Target, 5-hydroxyisourate hydrolase from Alphaproteobacteria: MAGFLTTHVLDTARGCPAEGLKIDLYRIEGKERIHLRSLTTNDDGRTDEQILPEGEFATGTYELVFHAGGYLRATGQAGADPLFLDEVPLRFGMSEADSHYHVPLLLSPYGYSTYRGS

Starting design, an 86-residue minibinder: SREKLEQIKALLKPYATYIKVAKDGNALTVFNDYAGFFIRVMAYDGKFKIDMASDSGGLIQFDVSIEKNSAEEVAEKILKALKELL

Computed backbone of the complex, before any changes:
């Protein structure tokens, strides 16, 4: 069984899922950042497709870039220029070739949390 | 397992400021903005996969068998874990 990668973006300031937030996935190879996919969160705060599907999964170092600034502006939560949180990069390793990796983002205008979810 | 997630939703509703079963019927999302916690219940591979996080950085994660647990038993396990999280 091949692994796969998913996410879930939650707006902790508004107490709801973050809809319409753009996410970019990169693979990291040495000093290179290789763009793999772009997705946007749906009304549940998830993506309609797996961020890294089973058929494309490989172990390695990856980076998700959450475009929080676009979301925060669209929801009326932007009060400054530049924004404190605009792009939120998360770099992490996936070492288990047949595991599901879930990497959620709990986002507010001045803070975020992430963890390896279930 | 939408039916069981809806039953769990009803049982957890008194503890939430936001609670919703996803449109695809495979996940339940719970927030409480006053108490500062988040719960996600995801139905996958015959299990509910449960993530629970607090604003203070606590994290509790566990699985329960969908088939072997009633909605009430799942809710009881979640509420017990919530006491430990907070």
């Amino acid at each position: 069984m091949a692994g796969f990668l998913t996410t879930h973006v939650l707006d902790t300031a508004r107490g709801c899922p973050a809809e319409g937030l753009k996410i970019d996935l990169y693979r990291i190879e040495g000093k290179e950042r290789i763009h793999l996919r772009s997705l946007t969160t749906n009304d549940d705060g998830r993506t309609d497709e797996q961020i890294l599907p089973e058929g494309e999964f490989a172990t390695g170092t990856y980076e998700l870039v959450f475009h929080a600034g676009g979301y925060l502006r669209a929801t009326g939560q932007a009060g400054a220029d530049p924004l404190f949180l605009d792009e939120v990069p998360l770099r992490f390793g996936m070492s288990e070739a047949d595991s599901h990796y879930h990497v959620p983002l709990l986002l507010s205008p001045y803070g975020y949390s992430t963890y390896r979810g279930s | 397992s939408r039916e069981k997630l809806e039953q769990i939703k009803a049982l957890l509703k008194p503890y939430a400021t936001y609670i919703k079963v996803a449109k695809d019927g495979n996940a339940l999302t719970v927030f409480n903005d006053y108490a500062g916690f988040f719960i996600r219940v995801m139905a996958y591979d015959g299990k509910f996969k449960i993530d629970m996080a607090s604003d203070s950085g606590g994290l509790i994660q566990f699985d329960v068998s969908i088939e072997k647990n009633s909605a009430e038993e799942v809710a009881e396990k979640i509420l017990k874990a919530l006491k430990e999280l907070l």

The target site combines strand residues, including His8, Leu10, Gly15 to Pro17 and His102, with loops carrying Asp43, Asp44, Arg46 and the tail from Tyr115 to Ser118. All structures and binding effects here are computed, not measured.

Each mutant is compared with the parent, the best design so far, and its swaps carry forward only if it becomes the new parent. Swapped residues belong to the binder; the residues they touch belong to the target.

## Mutant 1

Problem: Glutamine stands in place of loop residue Ala22, and aspartate in place of Leu59 on strand 5. The parent has no reliable pose. What is the predicted binding consequence?

Solution: Decline. The pose remains uncertain, so contacts cannot explain why.

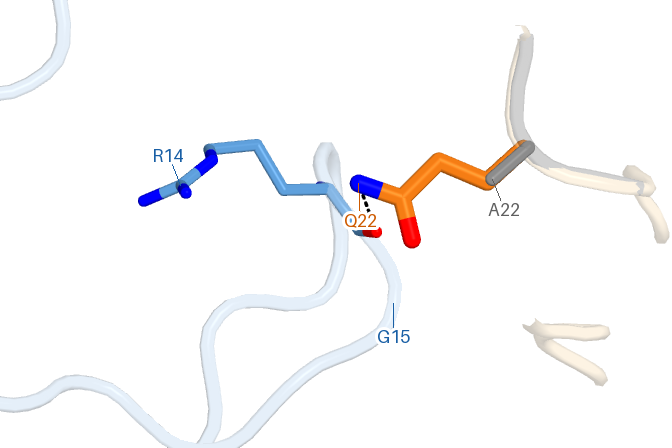
Glutamine in place of Ala22 near target Arg14 and Gly15, with the old binder overlaid on the new pose (old side chain gray, new orange, target blue). Dashes in these pictures mark polar contacts in a single prediction; the description keeps to bonds found in a majority of the models.

## Mutant 2

Problem: Does lysine in place of Asp33, a loop residue whose contacts are unknown, leave binding unchanged?

Solution: No, predicted binding rises sharply, and this becomes the parent. A credible pose appears, with Lys33 grazing Thr12 through Gly15. Such light contact suggests that removing aspartate may matter more than adding lysine.

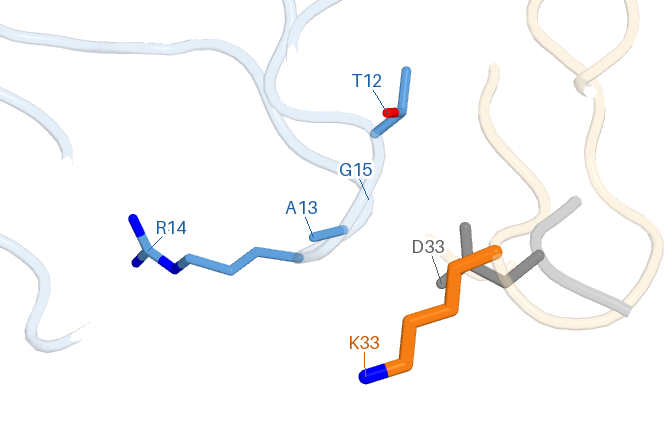
Lysine in place of Asp33, with target Thr12 through Gly15.

## Mutant 3

Problem: Tyr18 on strand 1 rests against Cys16 and Pro17; Ala27 on strand 2 brushes Arg46. Do threonine in place of Tyr18 and tyrosine in place of Ala27 improve complementarity?

Solution: No, modelled binding worsens greatly, and no dependable pose remains. Either the lost ring or the added bulk could be responsible.

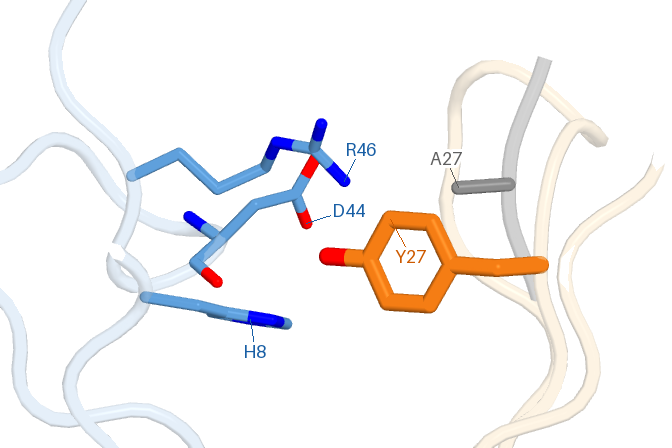
Tyrosine in place of Ala27, with target His8, Asp44 and Arg46.

## Mutant 4

Problem: Arg40 on strand 3 contacts His102 and Ser118, close to like-charged Arg46. Asp51 on strand 4 lies against Tyr115, Gly117 and Ser118, hydrogen-bonding to the last. Is histidine in place of Arg40, with lysine in place of Asp51, favourable?

Solution: No, it is predicted to be very unfavourable. The pose becomes uncertain, perhaps because lysine cannot accept the hydrogen bonds that aspartate can, though neither swap is isolated.

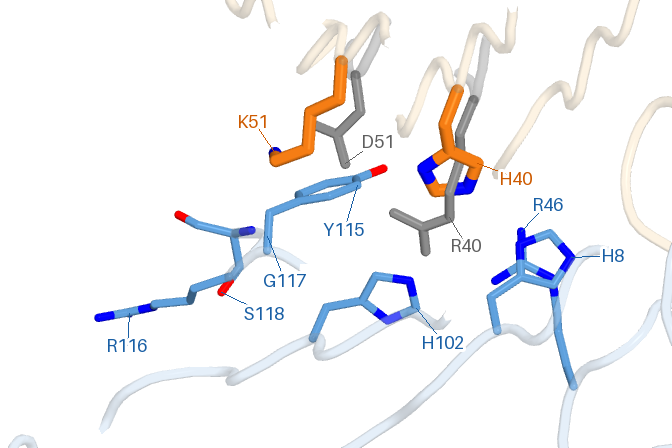
Histidine in place of Arg40 and lysine in place of Asp51, with target Arg46, His102 and Ser118.

## Mutant 5

Problem: Does binding get better or worse with valine in place of Tyr18, which covers Cys16 and Pro17, and aspartate in place of Ala27, beside Arg46?

Solution: Much worse, the prediction says. Asp27 forms a salt bridge with Arg46, but Val18 only skims Gly15 and binder Phe31 loses Leu10. The lost packing probably outweighs the new charge pair.

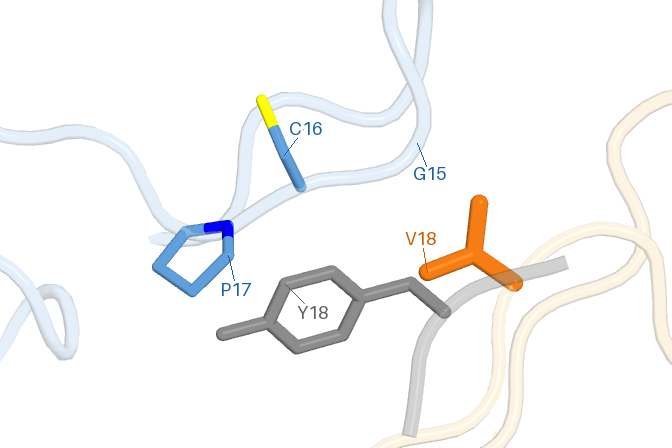
Valine in place of Tyr18, with target Gly15, Cys16 and Pro17.

## Mutant 6

Problem: Phe31 on strand 2 nestles against Leu10, Thr12, Gly15 and Cys16. Does tyrosine in its place hurt or help?

Solution: It hurts predicted binding badly. Tyr31 hydrogen-bonds to the Thr12 backbone but loses Leu10 and Cys16, suggesting that the hydroxyl displaces the ring from a nonpolar patch.

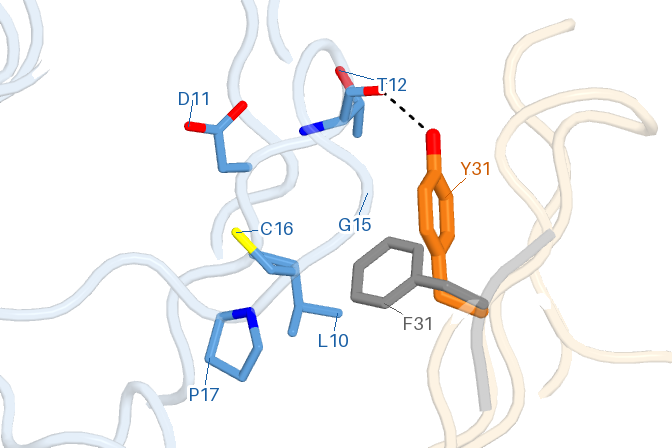
Tyrosine in place of Phe31, with target Leu10, Thr12, Gly15 and Cys16.

## Mutant 7

Problem: Leu59 leans on Tyr115. Which word describes the computed effect of methionine in its place?

Solution: Decline. Met59 also meets Tyr115, so the contacts leave this unexplained.

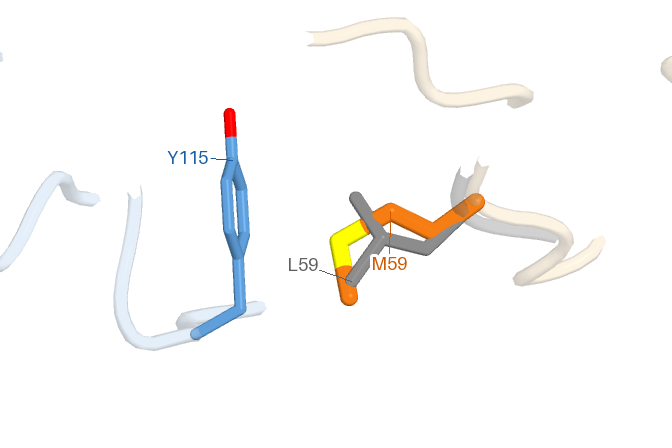
Methionine in place of Leu59, with target Tyr115.

## Mutant 8

Problem: Is binding unchanged with asparagine in place of Asp51, which holds Tyr115, Gly117 and Ser118?

Solution: No, predicted binding falls. Asn51 keeps a hydrogen bond to Ser118 but loses the backbone bond and the packing. The side chains are similar in size, so the carboxylate probably matters.

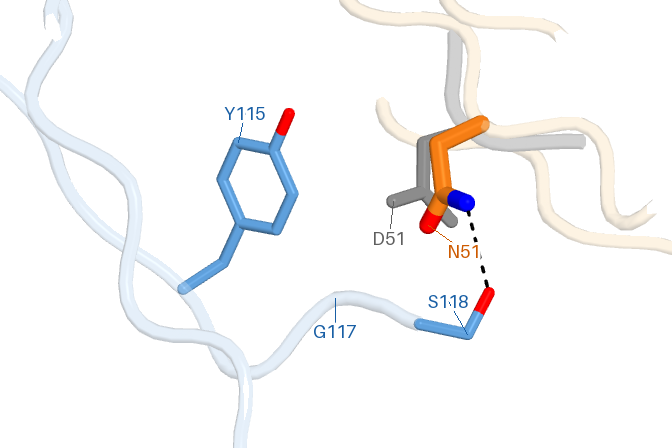
Asparagine in place of Asp51, with target Tyr115, Gly117 and Ser118.

## Mutant 9

Problem: Lys20 on strand 1 forms a salt bridge with Asp44. Does alanine in its place improve the fit?

Solution: No, modelled binding worsens. Ala20 makes no lasting contact, and binder Phe31 loses Leu10, although binder Lys23 reaches Asp44. Either the lost bridge or the lost packing may contribute.

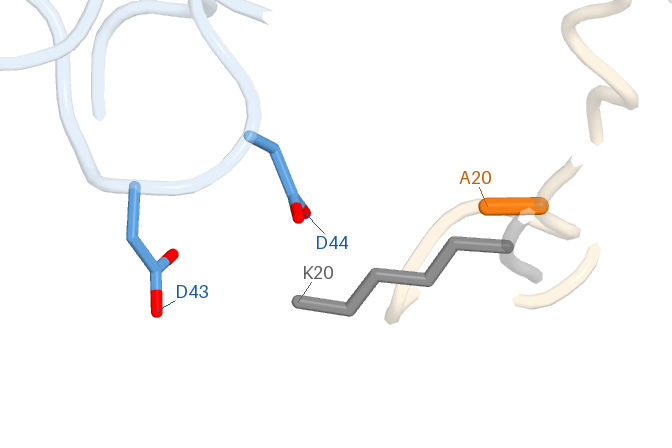
Alanine in place of Lys20, with target Asp43 and Asp44.

## Mutant 10

Problem: Lys33 grazes Thr12 through Gly15, while Arg40 meets His102 and Ser118. Could you say whether serine in place of Lys33, with lysine in place of Arg40, is favourable?

Solution: It is unfavourable, by prediction. Ser33 brushes only Arg14 and Gly15. Lys40 hydrogen-bonds to His102 and Ser118 but keeps a positive charge beside Arg46. Reduced contact at either position could explain the drop.

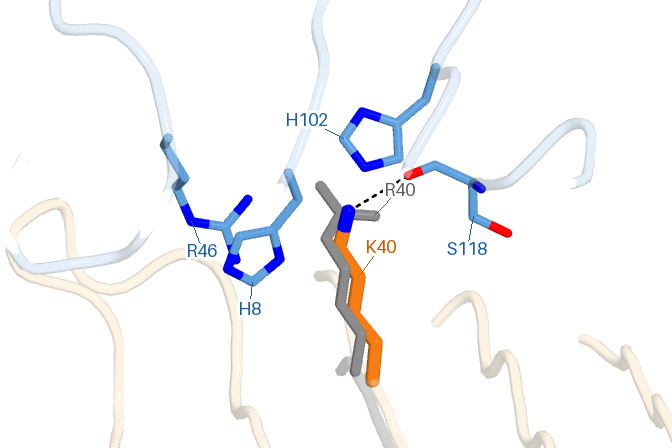
Lysine in place of Arg40, with target Arg46, His102 and Ser118.

## Mutant 11

Problem: Arg40 sits near Arg46, and Asp63 on strand 5 has no steady partner. Is binding better or worse with glutamate in place of Arg40 and lysine in place of Asp63?

Solution: It is expected to be far better, and this becomes the parent. Glu40 forms a salt bridge with Arg46 and hydrogen-bonds to His8 and His102, while Lys63 meets Ser118. Turning repulsion into attraction is a plausible reason, though the swaps are not tested separately.

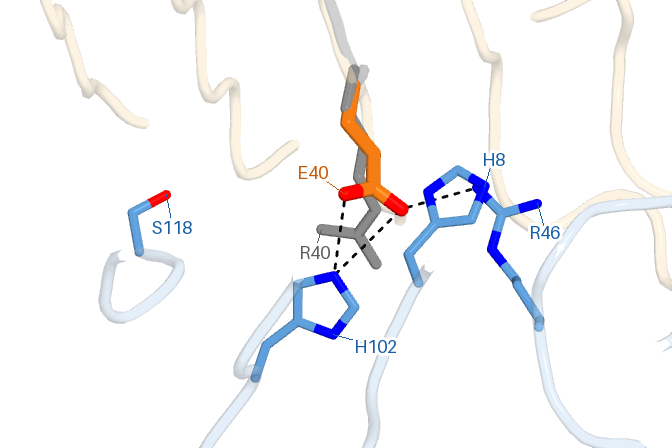
Glutamate in place of Arg40, with target His8, Arg46 and His102.

## Mutant 12

Problem: Does isoleucine in place of Tyr18, which lies on Cys16 and Pro17, hurt or help?

Solution: It hurts computed binding severely. Ile18 keeps Cys16 but misses Pro17, and binder Asp51 loses Tyr115. Aromatic rings stack well on proline, so hydrophobicity alone is probably insufficient.

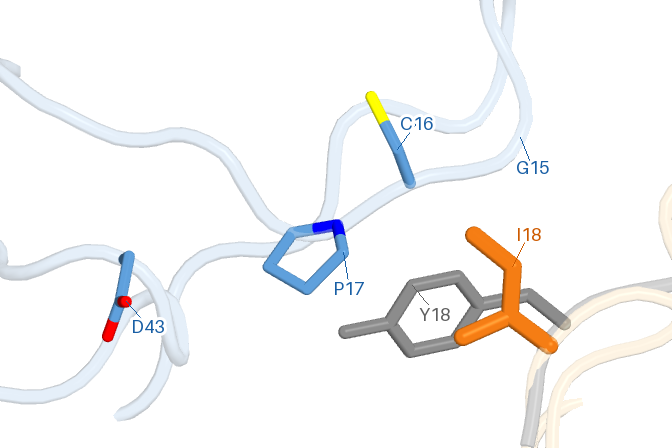
Isoleucine in place of Tyr18, with target Cys16 and Pro17.

## Mutant 13

Problem: Tyr44 on strand 3 touches Met1 and Phe4; Gln61 on strand 5 touches Ser118 and hydrogen-bonds to the Arg116 backbone. What is predicted for tryptophan in place of each?

Solution: Decline. Trp44 keeps both partners, but Trp61 loses the hydrogen bond, and binder Asp51 and Lys63 lose some tail contacts. Bulk beside the tail may be the cause.

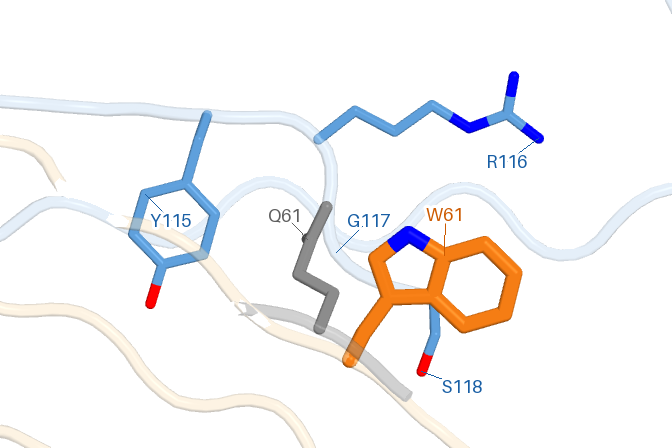
Tryptophan in place of Gln61, with target Tyr115 through Ser118.

## Mutant 14

Problem: Phe38 on strand 3 contacts His8, Leu10 and Leu106, and Asp51 grips the tail. Do threonine in place of Phe38 and serine in place of Asp51 leave binding unchanged?

Solution: No, predicted binding goes down. Thr38 retains only Leu10, and Ser51 only Tyr115. The lost Ser118 hydrogen bonds may matter, but either swap could contribute.

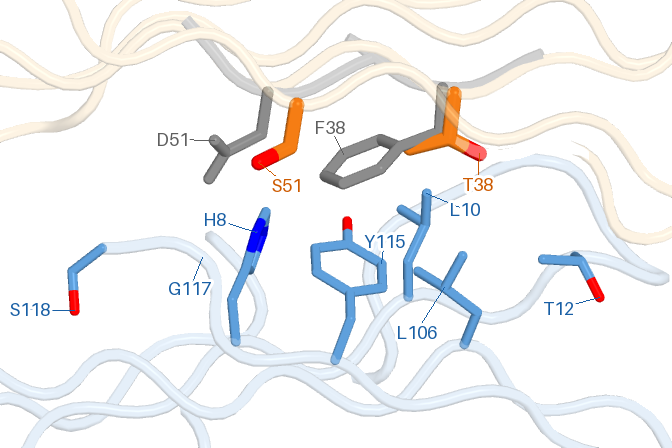
Threonine in place of Phe38 and serine in place of Asp51, with target Leu10, Tyr115 and Ser118.

## Mutant 15

Problem: Tyr18 covers Cys16 and Pro17, and Leu59 meets Tyr115. Do serine in place of Tyr18 and phenylalanine in place of Leu59 improve complementarity?

Solution: No, modelled binding worsens sharply. Phe59 keeps Tyr115, whereas Ser18 scarcely reaches Gly15, again suggesting that position 18 needs its ring.

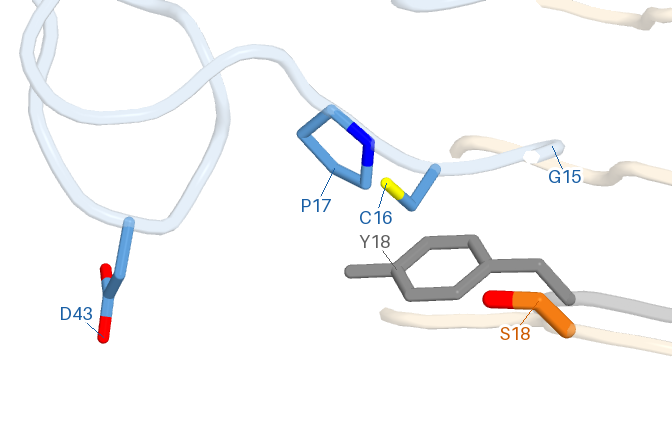
Serine in place of Tyr18, with target Gly15, Cys16 and Pro17.

## Mutant 16

Problem: Tyr44 touches Met1 and Phe4; Lys49 on strand 4 touches Ser118 and hydrogen-bonds to His100. Is methionine in place of Tyr44, with glutamine in place of Lys49, favourable?

Solution: The prediction is about neutral, so the parent stays. Met44 contacts Phe4 and His100, and Gln49 keeps Ser118. Gains and losses may balance.

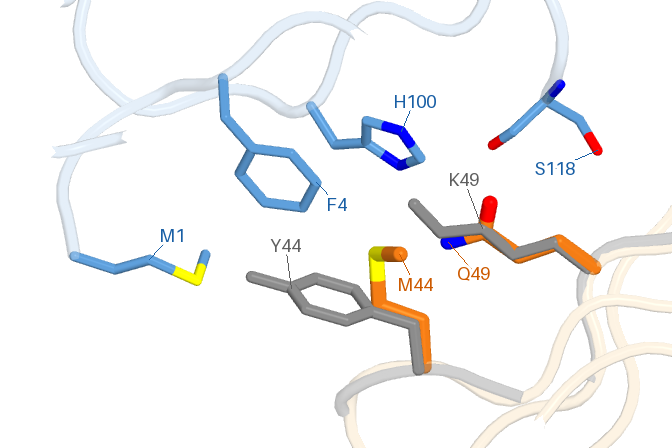
Methionine in place of Tyr44 and glutamine in place of Lys49, with target Phe4, His100 and Ser118.

## Mutant 17

Problem: Does binding get better or worse with glutamate in place of Phe38, which rests on His8, Leu10 and Leu106?

Solution: Most likely neither, by prediction, and the parent stays. Glu38 keeps both leucines and hydrogen-bonds to Tyr115, perhaps offsetting the loss of His8.

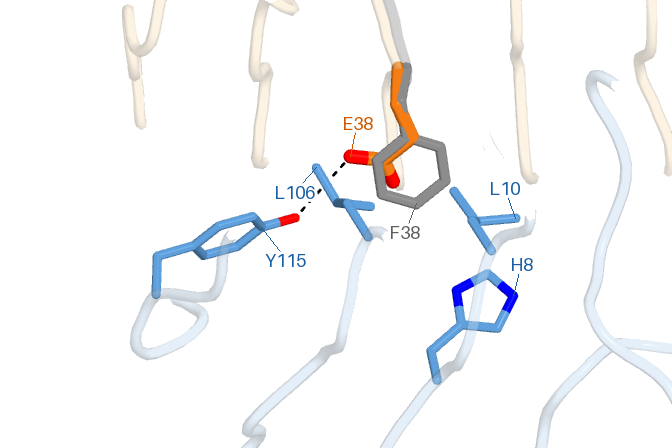
Glutamate in place of Phe38, with target His8, Leu10, Leu106 and Tyr115.

## Mutant 18

Problem: Lys20 now pairs with Asp43 and Asp44, while Phe31 touches Thr12 and Gly15. Do serine in place of Lys20 and methionine in place of Phe31 hurt or help?

Solution: They help predicted binding, and this becomes the parent. Ser20 merely brushes Asp44, but Met31 adds Leu10 and Cys16. Its flexible chain may fit well enough to outweigh the lost salt bridges, though neither swap is tested alone.

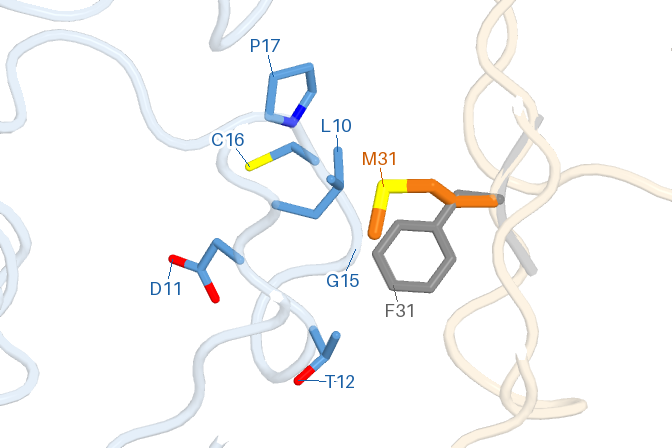
Methionine in place of Phe31, with target Leu10, Thr12, Gly15 and Cys16.

## Mutant 19

Problem: Glu40 engages His8, Arg46 and His102; Ile50 on strand 4 grazes Ser118. What is the predicted consequence of leucine in place of Glu40 and serine in place of Ile50?

Solution: Steep decline. Ser50 still grazes Ser118, while Leu40 only skims His8, Leu10 and Tyr115. Losing glutamate's salt bridge and hydrogen bonds is the likelier cause, although serine could also unsettle its strand.

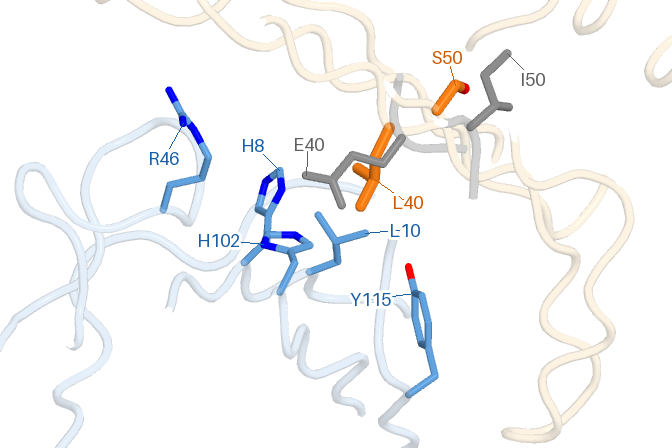
Leucine in place of Glu40 and serine in place of Ile50, with target His8, Arg46 and His102.

## What the target wants

The best design is mutant 18, which carries Ser20, Met31, Lys33, Glu40 and Lys63 and is predicted to bind far better than the start, with a confidently modelled interface.

Its sequence: SREKLEQIKALLKPYATYISVAKDGNALTVMNKYAGFFIEVMAYDGKFKIDMASDSGGLIQFKVSIEKNSAEEVAEKILKALKELL

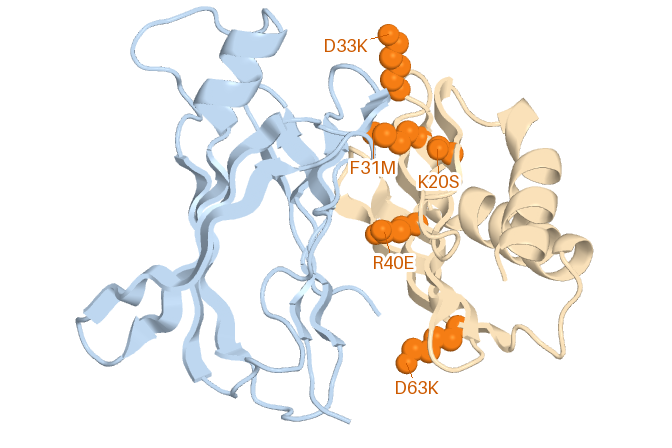
The final complex, with the target pale blue, the binder pale orange and side chains that differ from the start as orange spheres.

The predictions favour a binder sheet with Tyr18 over the target's Cys16 and Pro17, nonpolar Met31 against Leu10, acidic Glu40 facing His8, Arg46 and His102, and Asp51 hydrogen-bonding to Ser118. Binder Leu59 and Gln61 support the hold on the tail, and position 33 does much better with lysine than aspartate. Positions 38, 44 and 49 appear more tolerant.

They disfavour smaller, nonaromatic residues at 18, tyrosine at 31, methionine at 59 and loss of the carboxylate at 51. Paired swaps also suggest avoiding positive or nonpolar side chains at 40, beside the target's Arg46.